The target is a DNA-binding MarR family transcriptional regulator from Streptosporangiales.

Target sequence, possibly one domain of the protein: MPSQPRDLAHDLSQILRDLVTLIRRSTDPGLLSAPQISILSSLEHGPRRITALAGEHGVRTPTMTTHITRLQAAGTVHRGTDAADGRAVVVELTDHGRRLLATARQARIDHLTARLRHLTDDERSAIAAALPHLAKLTAAPDPESLPPAARTPRRDQEDQEN

Starting binder: MSDKERKELLVRMLQDTYPEEDEAMFELQEAITEVAFTGSEAARRRADILRARIGRLDERIARLKAQIDALR

The predicted pose of the binder on its target:
């Protein structure tokens, strides 16, 4: 019997967690930790304010400031002014930061390539056939538009006491 | 212990604290992602716990840096 969407979602979530763990465990931390790579990725498309980075990463601004200071000391970012508002301070990638991010991404590709070589041709073909379908998941609608049975109910007043 | 030895100890403690905060930030991203996909209340509570832990680590980092600076 084909898997129900809920069962498939459980299996997919577990596989994704295992793959992320595998990549993290196999990646040489070098100058960049996984959160640092994530922060640099957030800067890839242009300068960002520290408060925006903090919100995107779910941390308080002092935490993000600490990480930005470490990244700046490593030469991967610098502070500048927002082109639209000359008084606003933003963070942007340096050329060195862009190269380190590209190197980290290539290392992950190389690691995955080495593991894919241990699969049979049929197994790799099955994975390749699944990729367009997985891509549709990343374009999925807002979770609020999913059927109620597919999402966890939220009770803000009862579950988030202040 | 000498000021040099004390400073070296504090620097080691700081260097050991950075990976702990990096790990907590990684776990926080996992919890936030789970909340976004499932709305899980357990994941939401874990995210809150991790934010509090990160806050305490921030305070420890600040104290260690201040102690190191005081030995210059």
């Amino acid at each position: 019997m084909p898997s129900q969407p809920r069962d498939l979602a459980h299996d997919l979530s577990q596989i994704l967690r295992d793959l992320v763990t595998l990549i993290r465990r196999s990646t040489d931390p070098g100058l960049l930790s996984a959160p640092q790579i994530s922060i640099l990725s957030s800067l890839e498309h242009g300068p960002r304010r520290i408060t925006a980075l903090a919100g995107e990463h779910g941390v308080r601004t002092p935490t993000m400031t600490t990480h930005i200071t470490r990244l700046q000391a490593a030469g991967t970012v610098h502070r500048g002014t927002d082109a639209a508002d000359g008084r606003a301070v933003v963070v942007e990638l340096t050329d060195h930061g862009r190269r380190l991010l590209a190197t980290a991404r290539q290392a992950r590709i190389d690691h995955l390539t080495a593991r894919l070589r241990h699969l049979t041709d049929d197994e790799r073909s099955a994975i390749a056939a699944a990729l367009p379908h997985l891509a549709k998941l990343t374009a999925a609608p807002d979770p609020e538009s999913l059927p109620p049975a597919a999402r966890t109910p939220r009770r803000d007043q009862e579950d988030q006491e202040n | 212990m000498s000021d040099k030895e004390r400073k070296e100890l504090l620097v080691r403690m700081l260097q050991d604290t950075y990976p702990e905060e990096d790990e907590a930030m990684f776990e926080l991203q996992e919890a936030i992602t789970e909340v976004a996909f499932t709305g899980s209340e357990a994941a939401r509570r874990r995210a809150d716990i991790l934010r509090a832990r990160i806050g305490r680590l921030d305070e420890r980092i600040a104290r260690l840096k201040a102690q190191i600076d005081a030995l210059r």

All structures and changes in binding described here come from computation, not from laboratory measurement.

## Design 1: I32L

How is I32L predicted to fare against the target, compared with the starting binder?

Result: It fares better in the prediction and becomes the running best.

In the binder's first helix, I32 grazes target H57 and G58, and L32 grazes only G58. The pose shifts, however. Binder E30 gains a salt bridge to target R25, binder T33 a hydrogen bond to target R24, and binder F37 a contact with target R17, while binder F26 leaves target V20. The benefit probably comes from this repositioning.

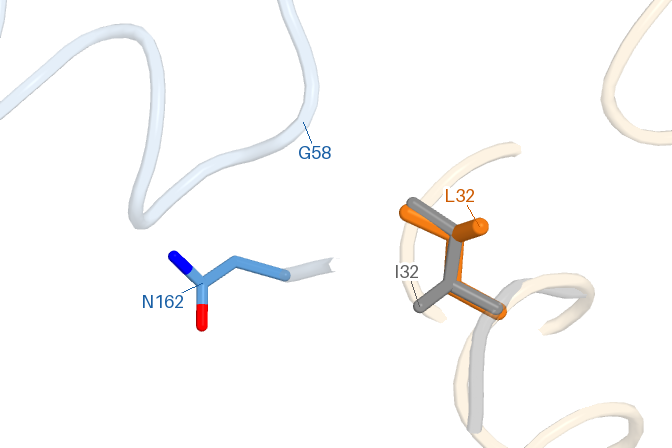
I32L near target G58 and N162, with the old binder laid onto the new pose, the old side chain gray, the new one orange and target residues blue. The close-ups each come from a single predicted structure, whose polar contacts are dashed; the text counts only contacts that most of the models share.

## Design 2: Y18Q

What is the verdict on Y18Q?

Result: Unfavourable, with weaker predicted binding. Y18 stays.

Both side chains rest against target R70 from the first helix, so the contacts alone do not explain the loss. A flat aromatic ring may offer arginine a better surface than a flexible glutamine does.

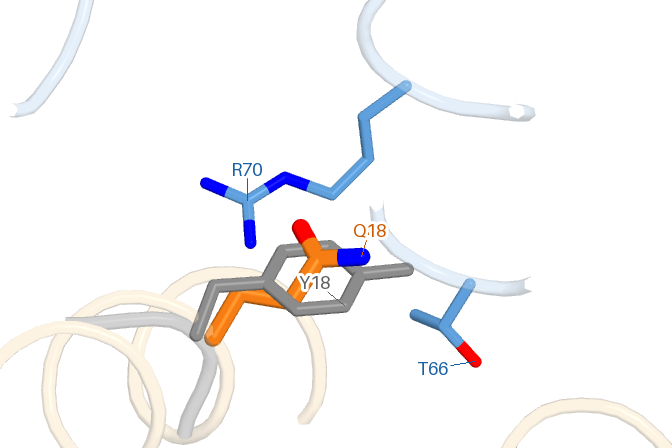
Y18Q with target T66 and R70.

## Design 3: L32E

Is any binding penalty expected from L32E?

Result: Yes, a large predicted penalty. L32 stays.

Leucine only brushes target G58, yet with glutamate the binder cannot be placed reliably. So faint a contact does not account for this. Position 32 may need a hydrophobic side chain to support the binder's own structure or its orientation on the target.

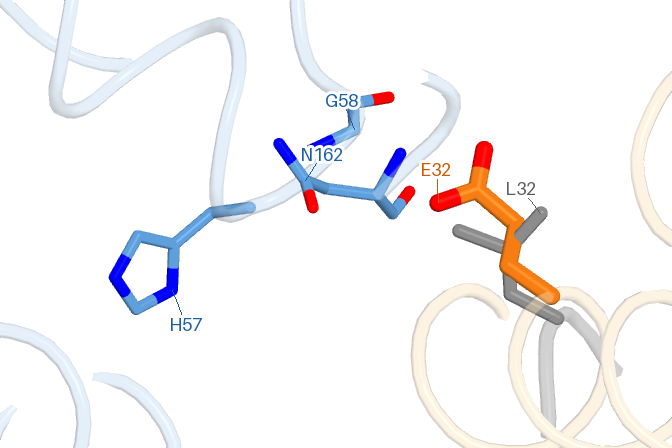
L32E near target H57, G58 and N162, with the variant laid onto the earlier design's pose.

## Design 4: E21Q/E34D

How does E21Q/E34D compare with the running best?

Result: It is predicted to bind better, and both substitutions are carried forward.

Both lie in the first helix. E21 skims target T63, T66 and H67, whereas the uncharged Q21 settles against T63. E34 hardly reaches target R17, whereas the shorter D34 forms a salt bridge with it. Either change could help, and their effects cannot be separated here.

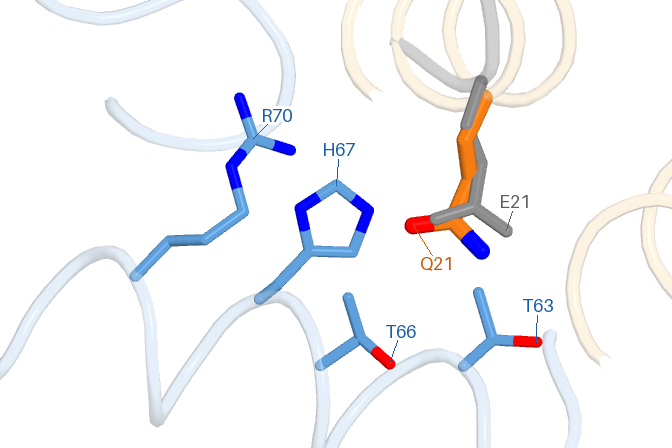
E21Q with target T63, T66, H67 and R70.

## Design 5: D22N/F26W/L32S

What does the prediction say about D22N/F26W/L32S?

Result: Strongly unfavourable, with much weaker predicted binding. None is kept.

In the running best, D22 hydrogen-bonds to target S33 and pairs with target R70, while F26 lies against target R24, R25, A34 and P35. The variant has no dependable placement. Asparagine removes a charge, tryptophan adds bulk, and serine makes position 32 polar, so there are several possible causes.

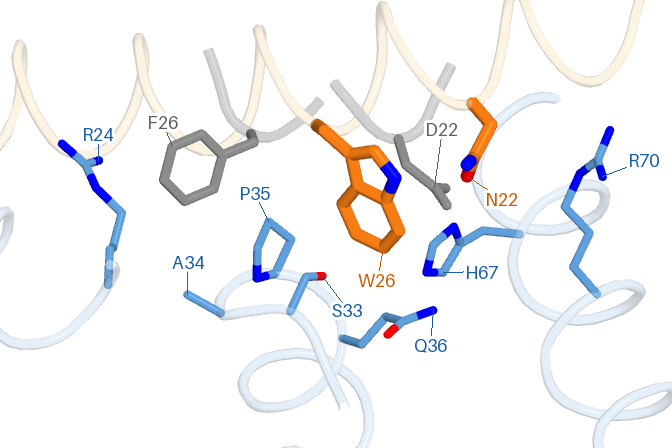
F26W and D22N with target R24, S33, A34, P35, Q36, H67 and R70.

## Design 6: Q21I/Q29W/F37M

Does Q21I/Q29W/F37M cost any predicted binding?

Result: Yes, a great deal. The running best stands.

Beforehand, Q21 touches target T63, Q29 meets target R24 and hydrogen-bonds to the backbone of target H57, and F37 covers target S13, L16, R17 and V20. Afterwards the docking is uncertain. Crowding by tryptophan or loss of the phenylalanine ring could be responsible, but no substitution is isolated.

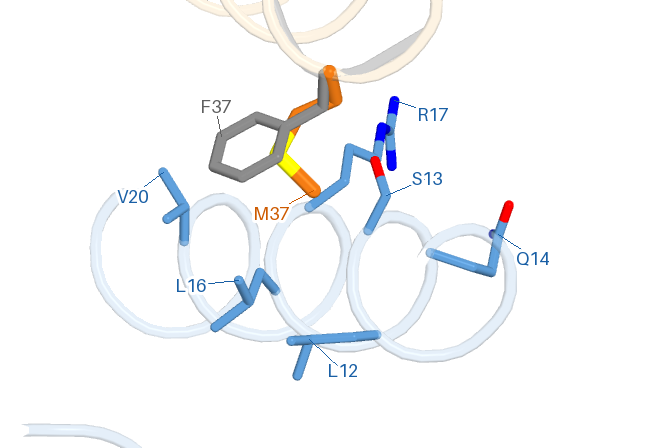
F37M near target L12, S13, Q14, L16, R17 and V20, with the variant laid onto the earlier design's pose.

## Design 7: Y18L/D22Y/Q29S

How does Y18L/D22Y/Q29S fare beside the running best?

Result: It fares far worse in the prediction and is set aside.

No convincing arrangement of the complex emerges. The substitutions remove the Y18 ring that lies on target T66 and R70, the D22 carboxylate that engages target S33 and R70, and the Q29 amide near target H57. Altering both of the binder's partners for R70 may be especially costly, though the blame cannot be assigned.

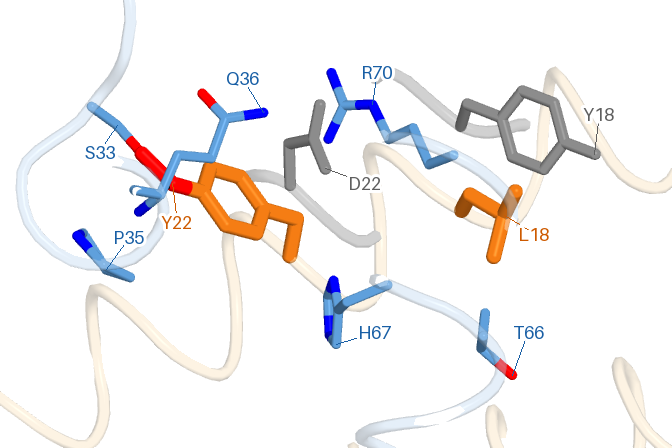
D22Y and Y18L with target S33, P35, Q36, T66, H67 and R70.

## Design 8: G55D

What is the verdict on G55D?

Result: Neutral. Predicted binding is about unchanged, and G55 stays for now.

In the binder's second helix, G55 has no lasting contact with the target. Aspartate forms a salt bridge with R60, in a target loop. The charges match, but an exposed pair competes with water, which may limit the net gain.

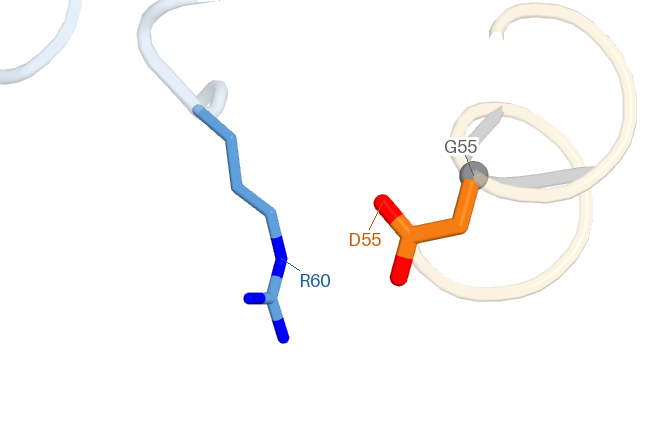
G55D with target R60.

## Design 9: T33I

Is there a predicted penalty for T33I?

Result: None to speak of, and no bonus either. The running best is unchanged.

In the first helix, T33 hydrogen-bonds to target R24. Isoleucine trades that bond for nonpolar contact with target V20 and R24, and the backbone of binder F26 picks up a hydrogen bond to R24. The gains and the loss appear to balance.

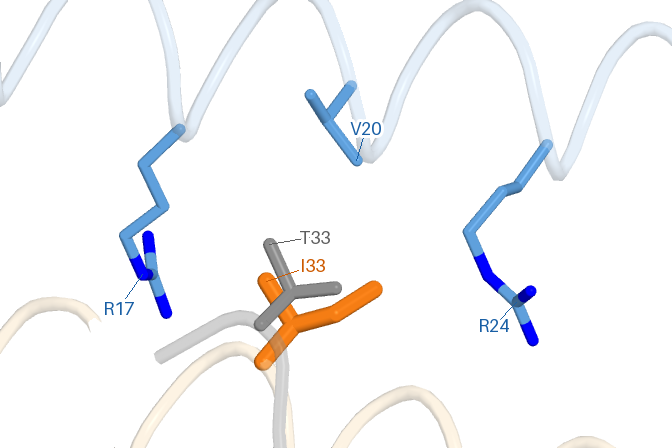
T33I with target R17, V20 and R24.

## Design 10: M25F

How well is M25F expected to bind, relative to the running best?

Result: It is predicted to bind less well, so M25 stays.

From the first helix, methionine nestles among target P35, H57, V59 and H67. Phenylalanine keeps P35, H57 and V59 but exchanges H67 for M64, and binder F26 loses its own contact with P35. A flexible chain seems to fit this hollow better than a rigid ring.

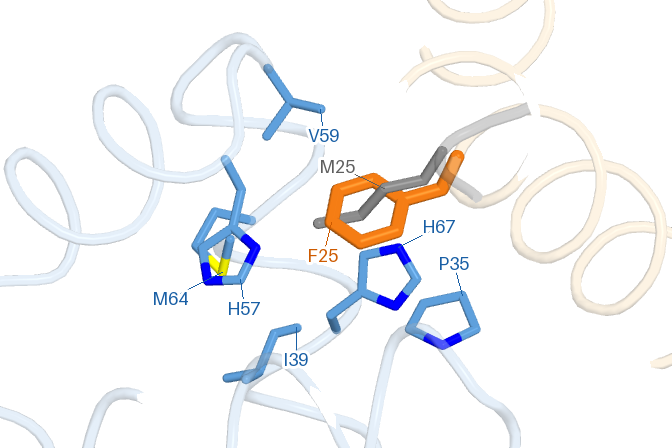
M25F with target P35, I39, H57, V59, M64 and H67.

## Design 11: Q29G/G55D

Where does the prediction come down on Q29G/G55D?

Result: Neutral, with modelled binding much the same. Neither is adopted.

Glycine gives up the Q29 hydrogen bond to the backbone of target H57 and only skims target R24. D55 again pairs with target R60, the binder F26 backbone bonds to R24, and binder F37 leaves target S13. Since G55D alone is also neutral, the Q29 side chain appears dispensable in this setting.

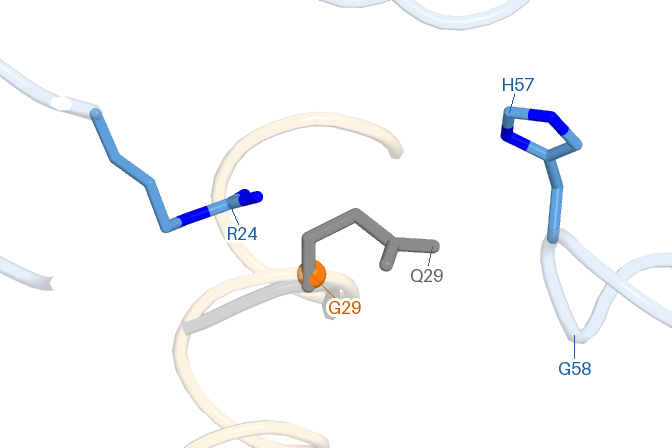
Q29G with target R24, H57 and G58.

## Design 12: R51Q/G55D

Does R51Q/G55D bring any binding penalty?

Result: No penalty is predicted, and no real bonus. The running best holds.

In the second helix, R51 hydrogen-bonds to the backbone of target G58. Q51 instead lies against target R60 and hydrogen-bonds to it, while D55 adds close contact and a salt bridge. These side chains complement arginine, but may only make up for the lost backbone bond.

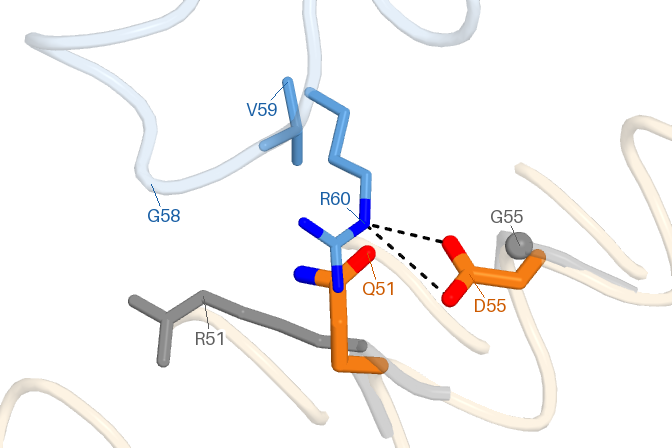
R51Q and G55D with target G58, V59 and R60.

## Design 13: T33I/R51Q/G55D

How does T33I/R51Q/G55D fare against the running best?

Result: It fares better in the prediction, and all three substitutions are carried forward.

I33 replaces the threonine's hydrogen bond with nonpolar contact on target V20 and R24, and R24 now hydrogen-bonds to binder Q29 and the binder F26 backbone. Q51 leaves target G58 to join D55 around target R60. Neither T33I nor R51Q/G55D clearly helps separately, so small gains on the two helices may be adding up.

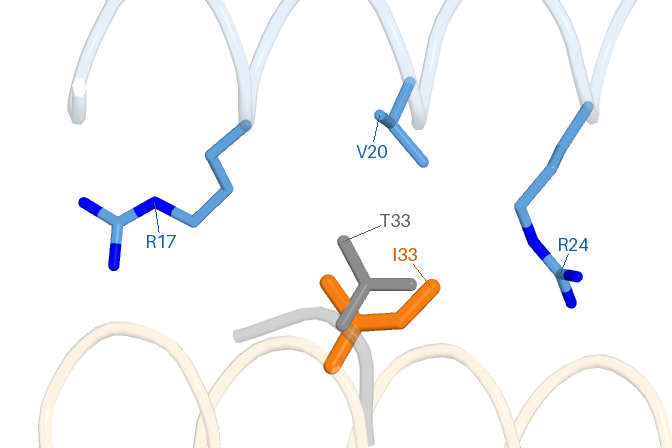
T33I with target R17, V20 and R24.

## Design 14: Q21F/F26E/I33P

What is the verdict on Q21F/F26E/I33P?

Result: Very unfavourable, with far weaker predicted binding. None is kept.

F21 adds target H67 to the glutamine's contacts with T63 and T66. E26 retains target A34 and P35 but loses R24 and R25, and P33 lets go of target V20 and R24. Binder Q29 also loses its bond to target H57, and binder F37 leaves target R17. New hydrogen bonds from binder D58 to target T66 and the T63 backbone do not compensate. Lost packing around R24 and a helix-distorting proline are plausible causes, though neither is isolated.

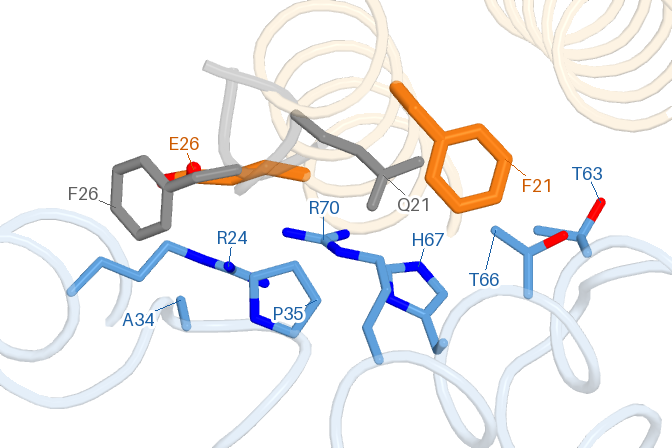
F26E and Q21F with target R24, A34, P35, T63, T66, H67 and R70.

## Design 15: D55A

Is any penalty expected from D55A?

Result: Yes, predicted binding weakens. D55 stays.

Alanine cannot form the salt bridge and scarcely reaches target R60. Binder Q51 stops resting on R60 and bonds to the target G58 backbone, while binder Q29 loses its bond to target H57. Although adding aspartate is neutral in earlier designs, here it seems to help hold the surrounding contacts together.

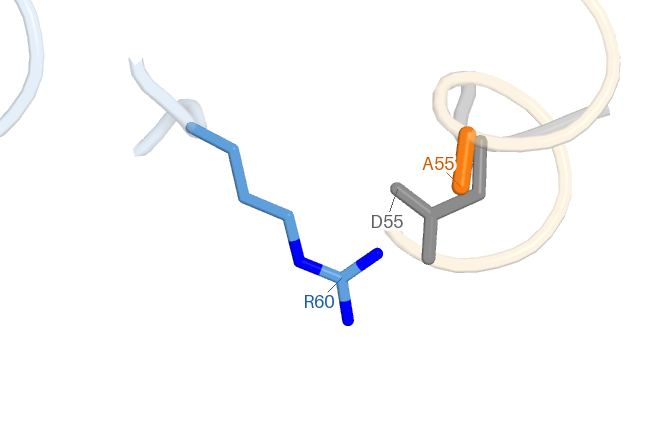
D55A with target R60.

## Design 16: Q21Y

How does Q21Y compare with the running best?

Result: It fares about equally in the prediction, and Q21 is retained.

Tyrosine keeps the contacts with target T63 and T66 and extends to H67, while binder F26 slips off target P35. There appears to be room for a ring at position 21, but no net reward for it.

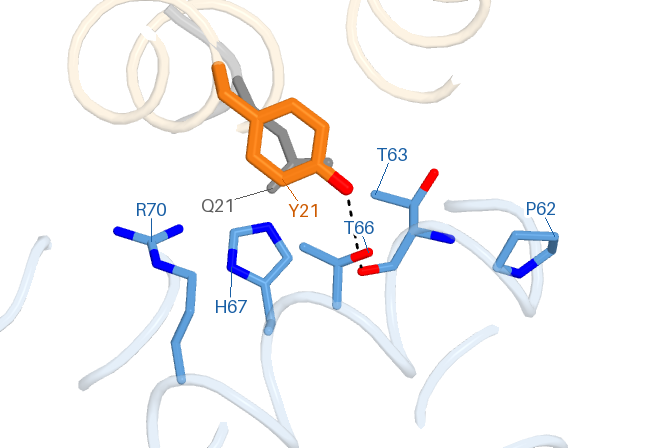
Q21Y with target P62, T63, T66, H67 and R70.

## Design 17: M25F/L32D/D55A

What is the verdict on M25F/L32D/D55A?

Result: Strongly unfavourable, with much weaker predicted binding. The running best stands.

The binder's position becomes uncertain. The variant replaces the methionine seated among target P35, H57, V59 and H67, the leucine beside target G58, and the aspartate paired with target R60. M25F and D55A each hurt alone, and L32D resembles the damaging L32E, so all three may contribute.

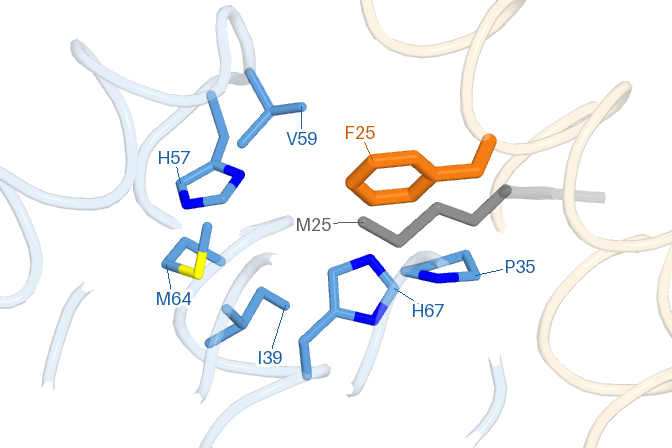
M25F with target P35, I39, H57, V59, M64 and H67.

## What the target wants

The best overall is design 13, which carries E21Q/I32L/T33I/E34D/R51Q/G55D. It has a confidently modelled interface and is predicted to bind far better than the starting binder.

Final binder: MSDKERKELLVRMLQDTYPEQDEAMFELQEALIDVAFTGSEAARRRADILQARIDRLDERIARLKAQIDALR

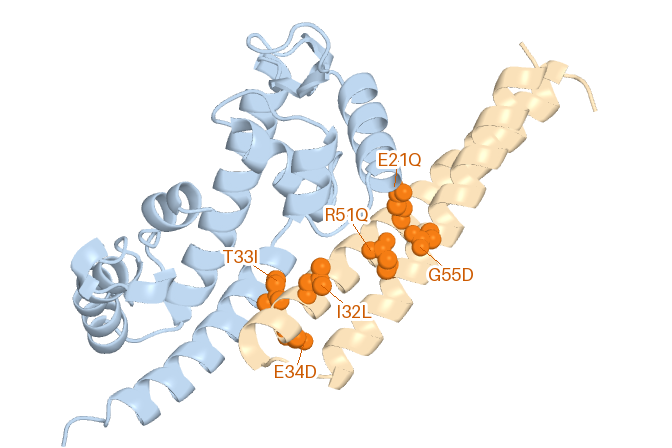
The whole final complex, with the target pale blue, the binder pale orange and the side chains that differ from the start as orange spheres.

The predictions favor a first helix with a nonpolar face: flexible M25 among target P35, H57, V59 and H67, F26 against target R24, R25, A34 and P35, I33 on target V20 and R24, and F37 on target S13, L16 and R17. Position 32 does best with leucine, despite hardly touching the target. In the second helix, I54 and D58 meet target T63, and I61 meets target T66.

Around these, the predictions favor partners for the target's arginines. Binder Y18 and D22 engage R70, binder E30 pairs with R25, and binder Q51 and D55 share R60. Single substitutions support the ring at 18 and the acid at 55, while the case for D22, F26 and F37 rests on contacts and combined changes. The salt bridge from binder D34 to target R17 is not among the final contacts. Position 21 accepts glutamine or tyrosine, and position 29 tolerates glycine in the one setting tried.

The predictions argue against an acid at 32, phenylalanine at 25, glutamine at 18 and alanine at 55. Proline at 33 and an acid at 26 are also suspect, though they are only tried in combination.